Design review of a minibinder against the Aureimonas SCPU domain

The surface covered by this binder was made mostly of beta strands, on the spore coat protein U (SCPU) domain-containing protein from Aureimonas. Two strands offered backbone hydrogen bonds on either side of a hydrophobic groove, bordered by loops and small, often polar side chains. All structures and binding effects described here came from calculation, not from experiment.

Target sequence: MVRLKHALFVIVGLGSVLPQDADAGTATVTFTGTVATSCSVNVVNGTGTLTTNGALNNLSSKNPGGSPAKVDITTTGGVRVSLDAVSSATTPASDTTTTAWNPTYSMSGAQTVTETGVSTLMTGAGTRNVDINLTGTKSGGDSFIDGNYAATVTVRCE

Starting binder, 66 residues: SEEEEDEELLKGIYPTTARSMRYLLKNADSEKQRESLQDMLKEMKEHPGEARVLFVLYDEKKLKEQ

Here is the predicted structure of the unmutated complex.
């Protein structure tokens, strides 16, 4: 058993200690066991755009004229991808009502993931092309108003 | 100055995100909105290994065709 460990470890290289920010994307390097796991998230388009519906109670990147944010995720597999709940958003000063934010994502490339809001296991190595969407909802007869809105969505791979 | 302070926060931010944030900061409608935008930028800088993406509603005509 020791022979395999020495040979594999030298060739794979312990280069998993400190993440390198590669120009093709952000590299996250982790370790455990006999093979280091890693996940790198590369932002392809860091800004999605939101538009309202006719009733002004839905603000979404999936509405006509909206657009998703895009990242590429490169991993060795065995990690989970998730989106955090929206923790940072701003609204026009006169919009004082609550917005329920719901982030979702879909993937293509090395793995296909139908649009979801929950964590997904990366079942193998490779690069996934990720579309990230955001929907904000007003309820109880509340409406979005004229002005600028912004929110951030955190993508995790761990 | 405010502009100098904002440009310092924008350093190292992904270019298209920085462009959108610069627009939003310049067109903030209140100090509350401006502070919220600044806090978003600070959060992005605190965790450089995590990807954060921005979603905006803005007037297409006011923003130079990105």
């Amino acid at each position: 058993m020791v022979r395999l460990k020495h040979a594999l470890f030298v060739i794979v290289g312990l280069g998993s200690v400190l993440p390198q920010d590669a120009d093709a994307g952000t590299a996250t390097v982790t370790f455990t066991g006999t093979v280091a796991t890693s996940c790198s998230v590369n932002v392809v388009n860091g800004t999605g755009t939101l538009t309202t519906n006719g009733a002004l109670n839905n603000l979404s990147s999936k509405n006509p004229g909206g657009s998703p944010a895009k990242v590429d995720i490169t991993t060795t597999g065995g990690v989970r991808v998730s989106l955090d709940a929206v923790s940072s958003a701003t609204t026009p000063a006169s919009d004082t009502t609550t917005t329920a934010w719901n982030p979702t994502y879909s993937m293509s490339g090395a793995q296909t993931v139908t649009e979801t809001g929950v964590s997904t296991l990366m079942t193998g190595a490779g690069t996934r092309n990720v579309d990230i969407n955001l929907t904000g909802t007003k309820s109880g007869g509340d409406s979005f108003i004229d002005g600028n809105y912004a929110a951030t969505v955190t993508v995790r791979c761990e | 100055s405010e502009e100098e302070e904002d440009e310092e926060l924008l350093k190292g931010i992904y270019p298209t995100t920085a462009r959108s944030m610069r627009y939003l900061l310049k067109n903030a409608d209140s100090e509350k909105q401006r502070e919220s935008l600044q806090d978003m930028l600070k959060e992005m800088k605190e965790h450089p290994g995590e990807a954060r993406v921005l979603f905006v509603l803005y007037d297409e005509k006011k923003l130079k065709e990105q």

Binder residues 51 to 57 ran along the groove, pairing with the target's backbone at Gly46 to Leu50 on one side and Tyr149 to Val155 on the other. The binder's Val53, Phe55 and Leu57 pointed inward, while its second and third helices covered the neighbouring surface. Each round mutated the running best, initially this starting design.

Round 1 combined E43Q in the third helix with V56A in the strand. Glu43 had grazed the target's Ser87 and Ser88, and Val56 had made backbone hydrogen bonds with target Gly48 and Leu50. Once both mutations were introduced, the binder was predicted to bind about as before, and neither was kept. Gln43 made no lasting contact, while Ala56 preserved the strand pairing, which probably explained why the smaller side chain was tolerated.

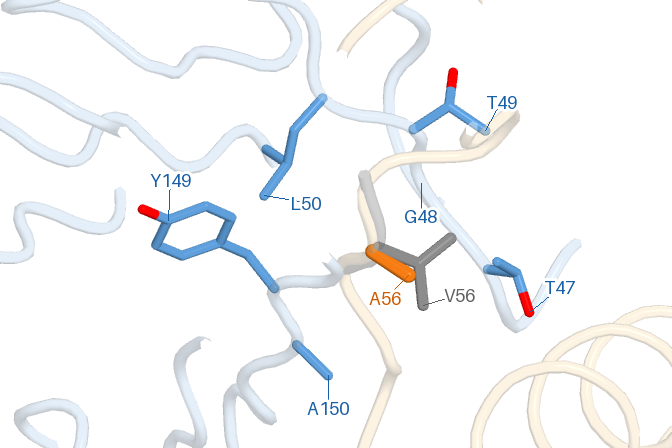
V56A is shown with the old side chain in gray, the new one in orange, and target residues including Gly48, Thr49 and Leu50 in blue. Throughout, dashed lines are the polar contacts of just the one model drawn; the text follows the consensus of the predictions, so the two can differ.

Round 2 tested L54N, at a strand residue whose backbone had paired with target Gly46 and Gly48. With L54N in place, predicted binding fell sharply, and the mutation was dropped. The variant could not be placed reliably on the target. Backbone bonds alone did not explain this, but asparagine favors strands less than leucine does and may have unsettled the pairing.

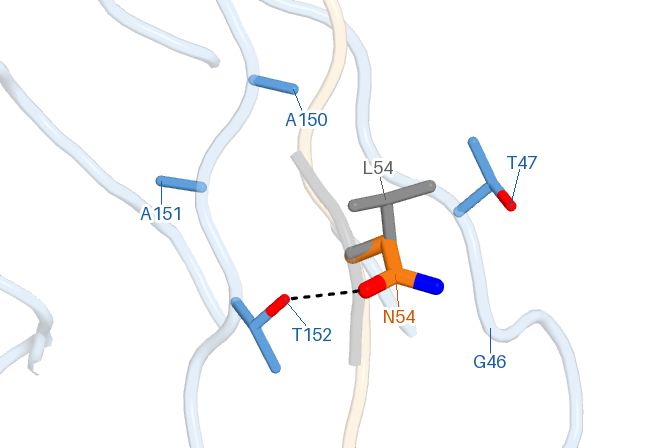
L54N is shown among target Gly46, Thr47 and Ala150 to Thr152.

Round 3 changed two loop residues through D29I and E50W. Asp29 had rested against target Pro92 and Ala93, hydrogen bonding to the latter's backbone, and Glu50 had formed a salt bridge with target Arg156. In the predictions, this variant seemed to bind less strongly than the running best, so it was set aside. Ile29 only brushed Pro92, and Trp50 lay against target Thr154 and Arg156. The new packing apparently did not repay the lost polar interactions, though the cost could not be assigned to either mutation.

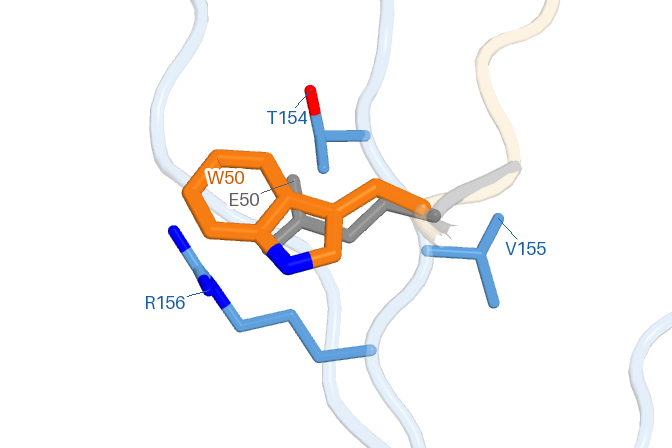
E50W is shown beside target Thr154, Val155 and Arg156.

Round 4 made L24V in the second helix, where leucine had leaned on target Asn148. Once valine was substituted, the modelled binder held the target more loosely, and leucine stayed. Val24 still touched Asn148, and binder Asn27 gained a hydrogen bond to it, while binder Ser36 lost its bond to target Ala89. Valine is shorter and branches close to the backbone, so it may have suited the helix less well.

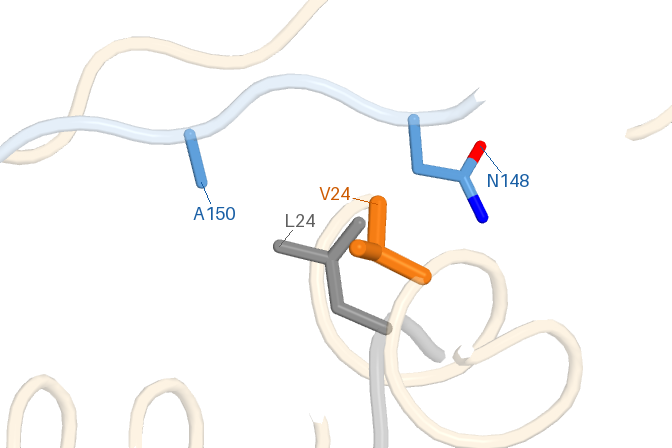
L24V is shown with target Asn148 and Ala150.

Round 5 paired Y14D with L57I. Tyr14, in a loop, had touched target Val43 and bonded to the backbone of target Val44, while Leu57 had sat among target Leu50, Leu59 and Tyr149. With the pair in place, computed binding stayed roughly level, and the running best was unchanged. Asp14 bonded instead to the backbone of target Gly46, and Ile57 kept its neighbours except Leu50. Either both changes were mild or their effects offset each other.

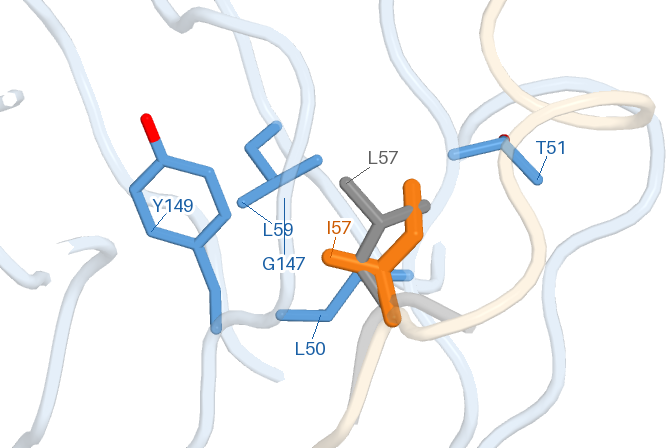
L57I is shown near target Leu50, Leu59 and Tyr149.

Round 6 replaced the same tyrosine through Y14I and added V53F. Val53 had nestled against target Gly46, Ala69, Ile132 and Val153. The variant appeared, as modelled, to bind about as strongly as the running best and was not retained. Ile14 still touched target Val43, and Phe53 reached target Val43, Val71 and Val155, but binder Ala51 lost contact with target Val41. The groove seemed able to house a ring here without an evident net benefit.

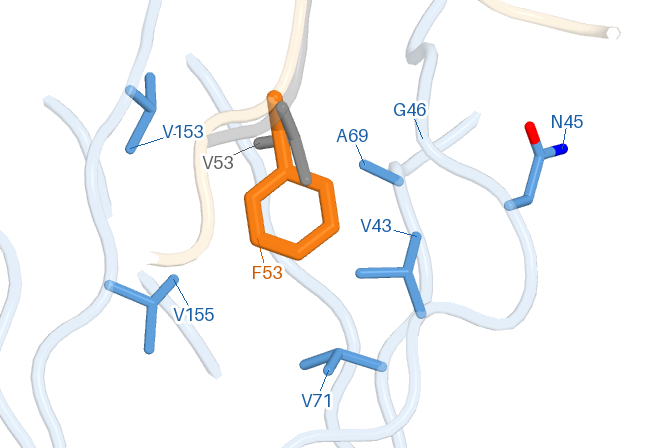
V53F is shown among target Val43, Ala69, Val71, Val153 and Val155.

Round 7 brought together Q33E and L57G. Gln33, in the third helix, had touched target Thr90 and bonded to the backbones of target Thr91 and Asn148, while Leu57 had filled one end of the groove. Once these mutations were made, the binder was expected to bind more loosely, and both were discarded. Glu33 only skimmed its former partners, Gly57 kept just its backbone bond to target Tyr149, and binder Asp29 lost its bond to target Ala93. Lost hydrogen bonds and an emptied pocket could both have contributed.

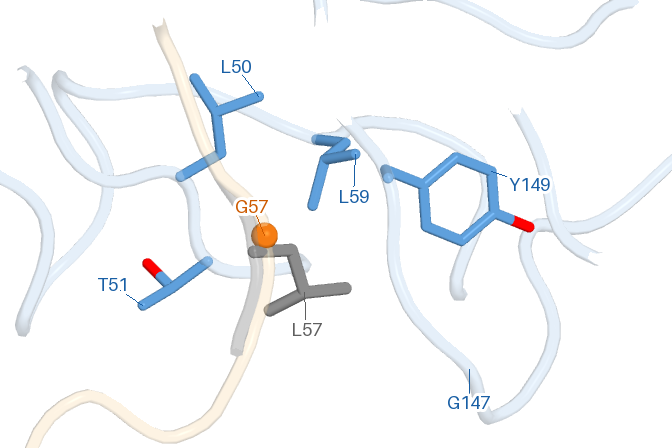
L57G is shown with target Leu50, Leu59 and Tyr149.

Round 8 tested G49D in the loop before the strand, where glycine had made no persistent target contact. With G49D in place, predicted binding rose, and the variant became the running best. Asp49 made no persistent contact either, so the contacts did not explain the gain. Replacing a flexible glycine may have steadied the loop.

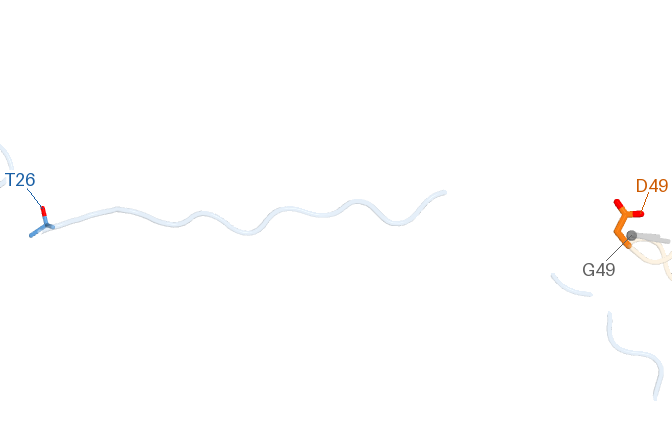
G49D is shown with target Thr26.

Round 9 combined T16I and L54M. Thr16, in the second helix, had lightly touched target Asn45 and Thr47, and Leu54 had paired with target Gly46 and Gly48. The calculations suggested that this variant bound less strongly than the running best, and it was dropped. Both new residues kept the old contacts, although binder Tyr14 lost its bond to target Val44. A preference for leucine at position 54 would fit round 2, but T16I could equally have been responsible.

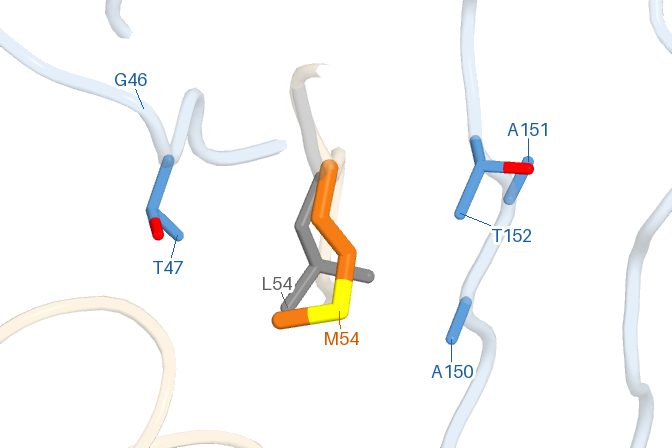
L54M is shown among target Gly46, Thr47 and Ala150 to Thr152.

Round 10 changed adjacent helix residues through T16Q and T17I. Thr16 had made only its glancing contacts, whereas Thr17 had hydrogen bonded to target Thr47 and the backbone of target Gly46. Once both were replaced, the binder was predicted to bind more tightly, and the pair was carried forward. Gln16 lay against target Asn45 and bonded to the Gly46 backbone, while Ile17 rested on Gly46. The longer glutamine plausibly took over the polar role while isoleucine added nonpolar cover, though neither was tested alone.

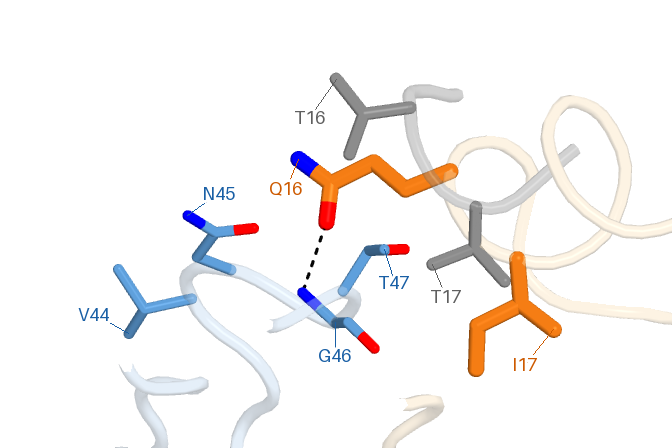
T16Q and T17I are shown beside target Val44 to Thr47.

Round 11 tried Q16R and L24F, altering the glutamine at target Asn45 and Gly46 and the leucine at target Asn148. With these in place, computed binding fell steeply, and neither was kept. Arg16 bonded to Asn45 and touched target Thr47 but lacked the Gly46 bond, while Phe24 still met Asn148. The missing bond or the bulk of the ring may have mattered, but the contacts hardly accounted for so large a loss.

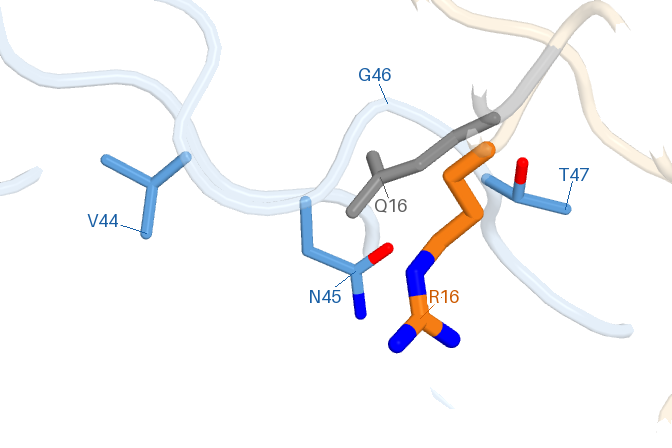
Q16R is shown with target Asn45, Gly46 and Thr47.

Round 12 joined L24K to L57F. Leu24 had contacted target Asn148, and Leu57 had by then been resting on target Leu59 and Tyr149. In the predictions, the variant seemed to bind far less strongly than the running best, and it was rejected. No dependable bound arrangement emerged. A charge at position 24 or a rigid ring at position 57 might have disrupted the fit.

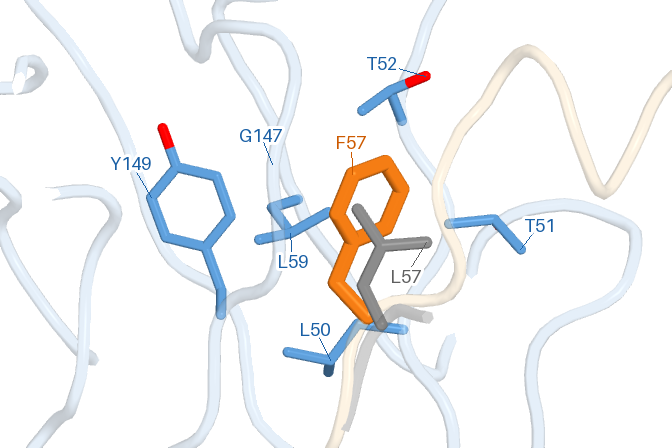
L57F is shown near target Leu50, Thr52, Leu59 and Tyr149.

Round 13 combined L24I, again beside target Asn148, with M40R in the third helix. Met40 had spread across target Ser88, Ala89, Thr90, Ala150 and Ala151. Once the two were introduced, the modelled binder held on far more loosely, and the running best stood. Ile24 kept its contact and Arg40 bonded to Ser88, but binder Gln16 lost its bond to target Gly46. Arginine may have suited the alanine-rich patch poorly, and isoleucine shares the branching of the valine tried in round 4.

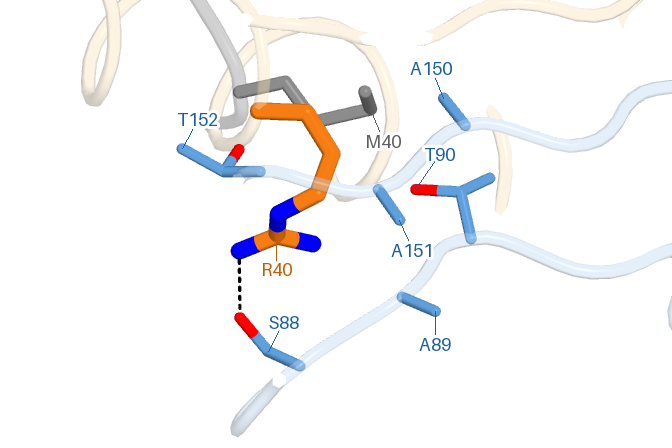
M40R is shown near target Ser88, Ala150 and Thr152, with the old binder laid onto the new pose.

Round 14 paired Y14D with L57M. Tyr14 had been touching target Val43, and Leu57 target Leu59 and Tyr149. With both in place, predicted binding rose, giving a new running best. Asp14 scarcely met the target, whereas Met57 kept the leucine's contacts and added target Leu50 and Thr52. Flexible methionine probably filled this pocket better. The level result for Y14D with L57I supported that reading, but came from a different background and did not isolate it.

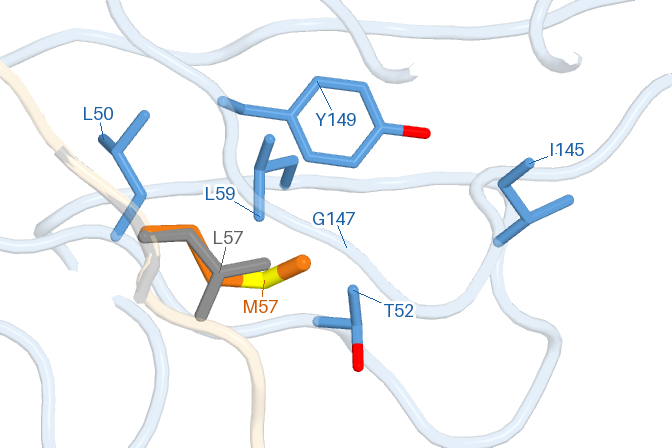
L57M is shown among target Leu50, Thr52, Leu59 and Tyr149.

Round 15 tested S36G in the third helix, where serine had bonded to target Thr90 and the backbone of target Ala89. As modelled, the variant appeared to bind about as strongly as the running best, and serine was retained. Gly36 only grazed Thr90. The serine's bonds seemed to contribute little, consistent with the loss of its Ala89 bond in rounds 1 and 5.

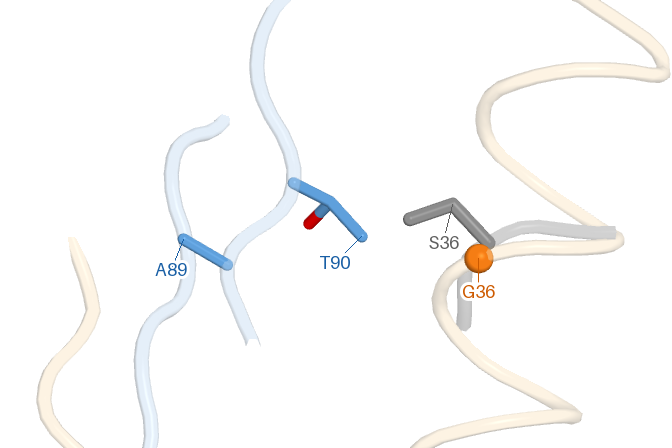
S36G is shown beside target Ala89 and Thr90.

Round 16 made Q16T and V56M. Gln16 had engaged target Asn45, Gly46 and Thr47, while Val56 had touched Thr47 in addition to its strand pairing. Once both were substituted, the binder was expected to bind far more loosely, and they were dropped. Its position on the target was too uncertain to assign contacts. Threonine may have been too short to reach Gly46, with Ile17 unable to supply that bond, or methionine may have disturbed the strand.

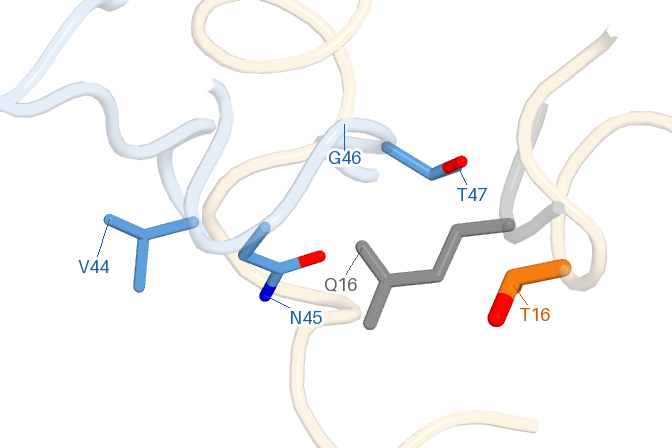
Q16T is shown near target Val44 to Thr47, with the variant laid onto the earlier design's pose.

Round 17 combined S20F in the second helix with D59E in the loop after the strand. Ser20 had brushed target Thr47, and Asp59 had touched target Gly147 and bonded through its backbone to target Asn148. With this pair in place, computed binding fell heavily, and neither was kept. The complex could not be modelled with confidence. Phenylalanine might have crowded the interface, or the longer glutamate might have shifted the loop.

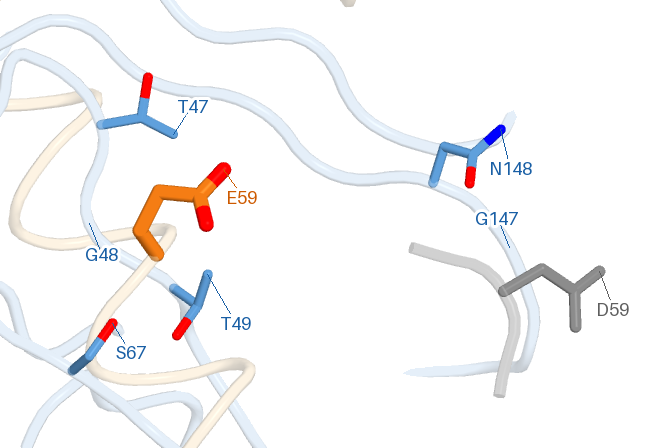
D59E is shown near target Gly147 and Asn148, with the variant laid onto the earlier design's pose.

The best design overall came from round 14 and carried Y14D, T16Q, T17I, G49D and L57M. It was predicted to bind far better than the start, with a confidently modelled interface.

Final sequence: SEEEEDEELLKGIDPQIARSMRYLLKNADSEKQRESLQDMLKEMKEHPDEARVLFVMYDEKKLKEQ

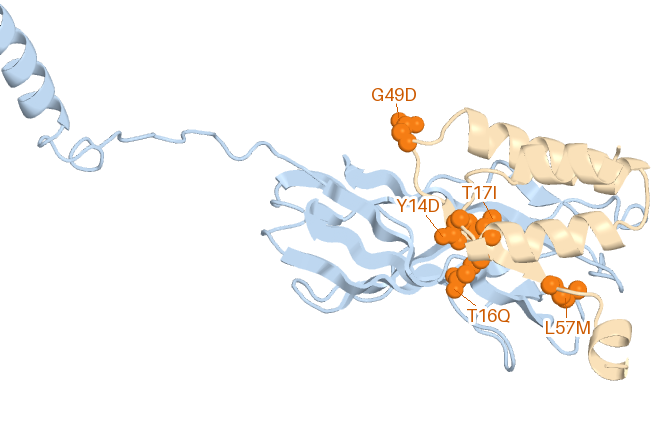
The whole final complex is shown with the target in pale blue, the binder in pale orange, and the side chains that differ from the start as orange spheres.

The predictions favored a binder strand that paired with both edges of the groove and filled it with hydrophobic side chains at positions 53, 55 and 57. Phe55 made extensive contacts but was never varied, and position 53 appeared to accept valine or phenylalanine. Methionine at 57 featured in the best design, while glycine and phenylalanine there appeared only in double mutants with weaker predicted binding. Leucine was favored at 54, where asparagine was particularly costly, and aspartate was preferred to glycine at binder position 49.

Around the strand, the predictions favored glutamine at 16, reaching the backbone of target Gly46, together with nonpolar isoleucine at 17. They also favored keeping binder Leu24, since every variant that replaced it fared worse. On the less certain evidence of paired mutations, they supported retaining the binder's polar Asp29 and Gln33, its nonpolar Met40 and the salt bridge from its Glu50 to target Arg156, and avoiding a large ring at position 20 or a positive charge at 16, 24 or 40.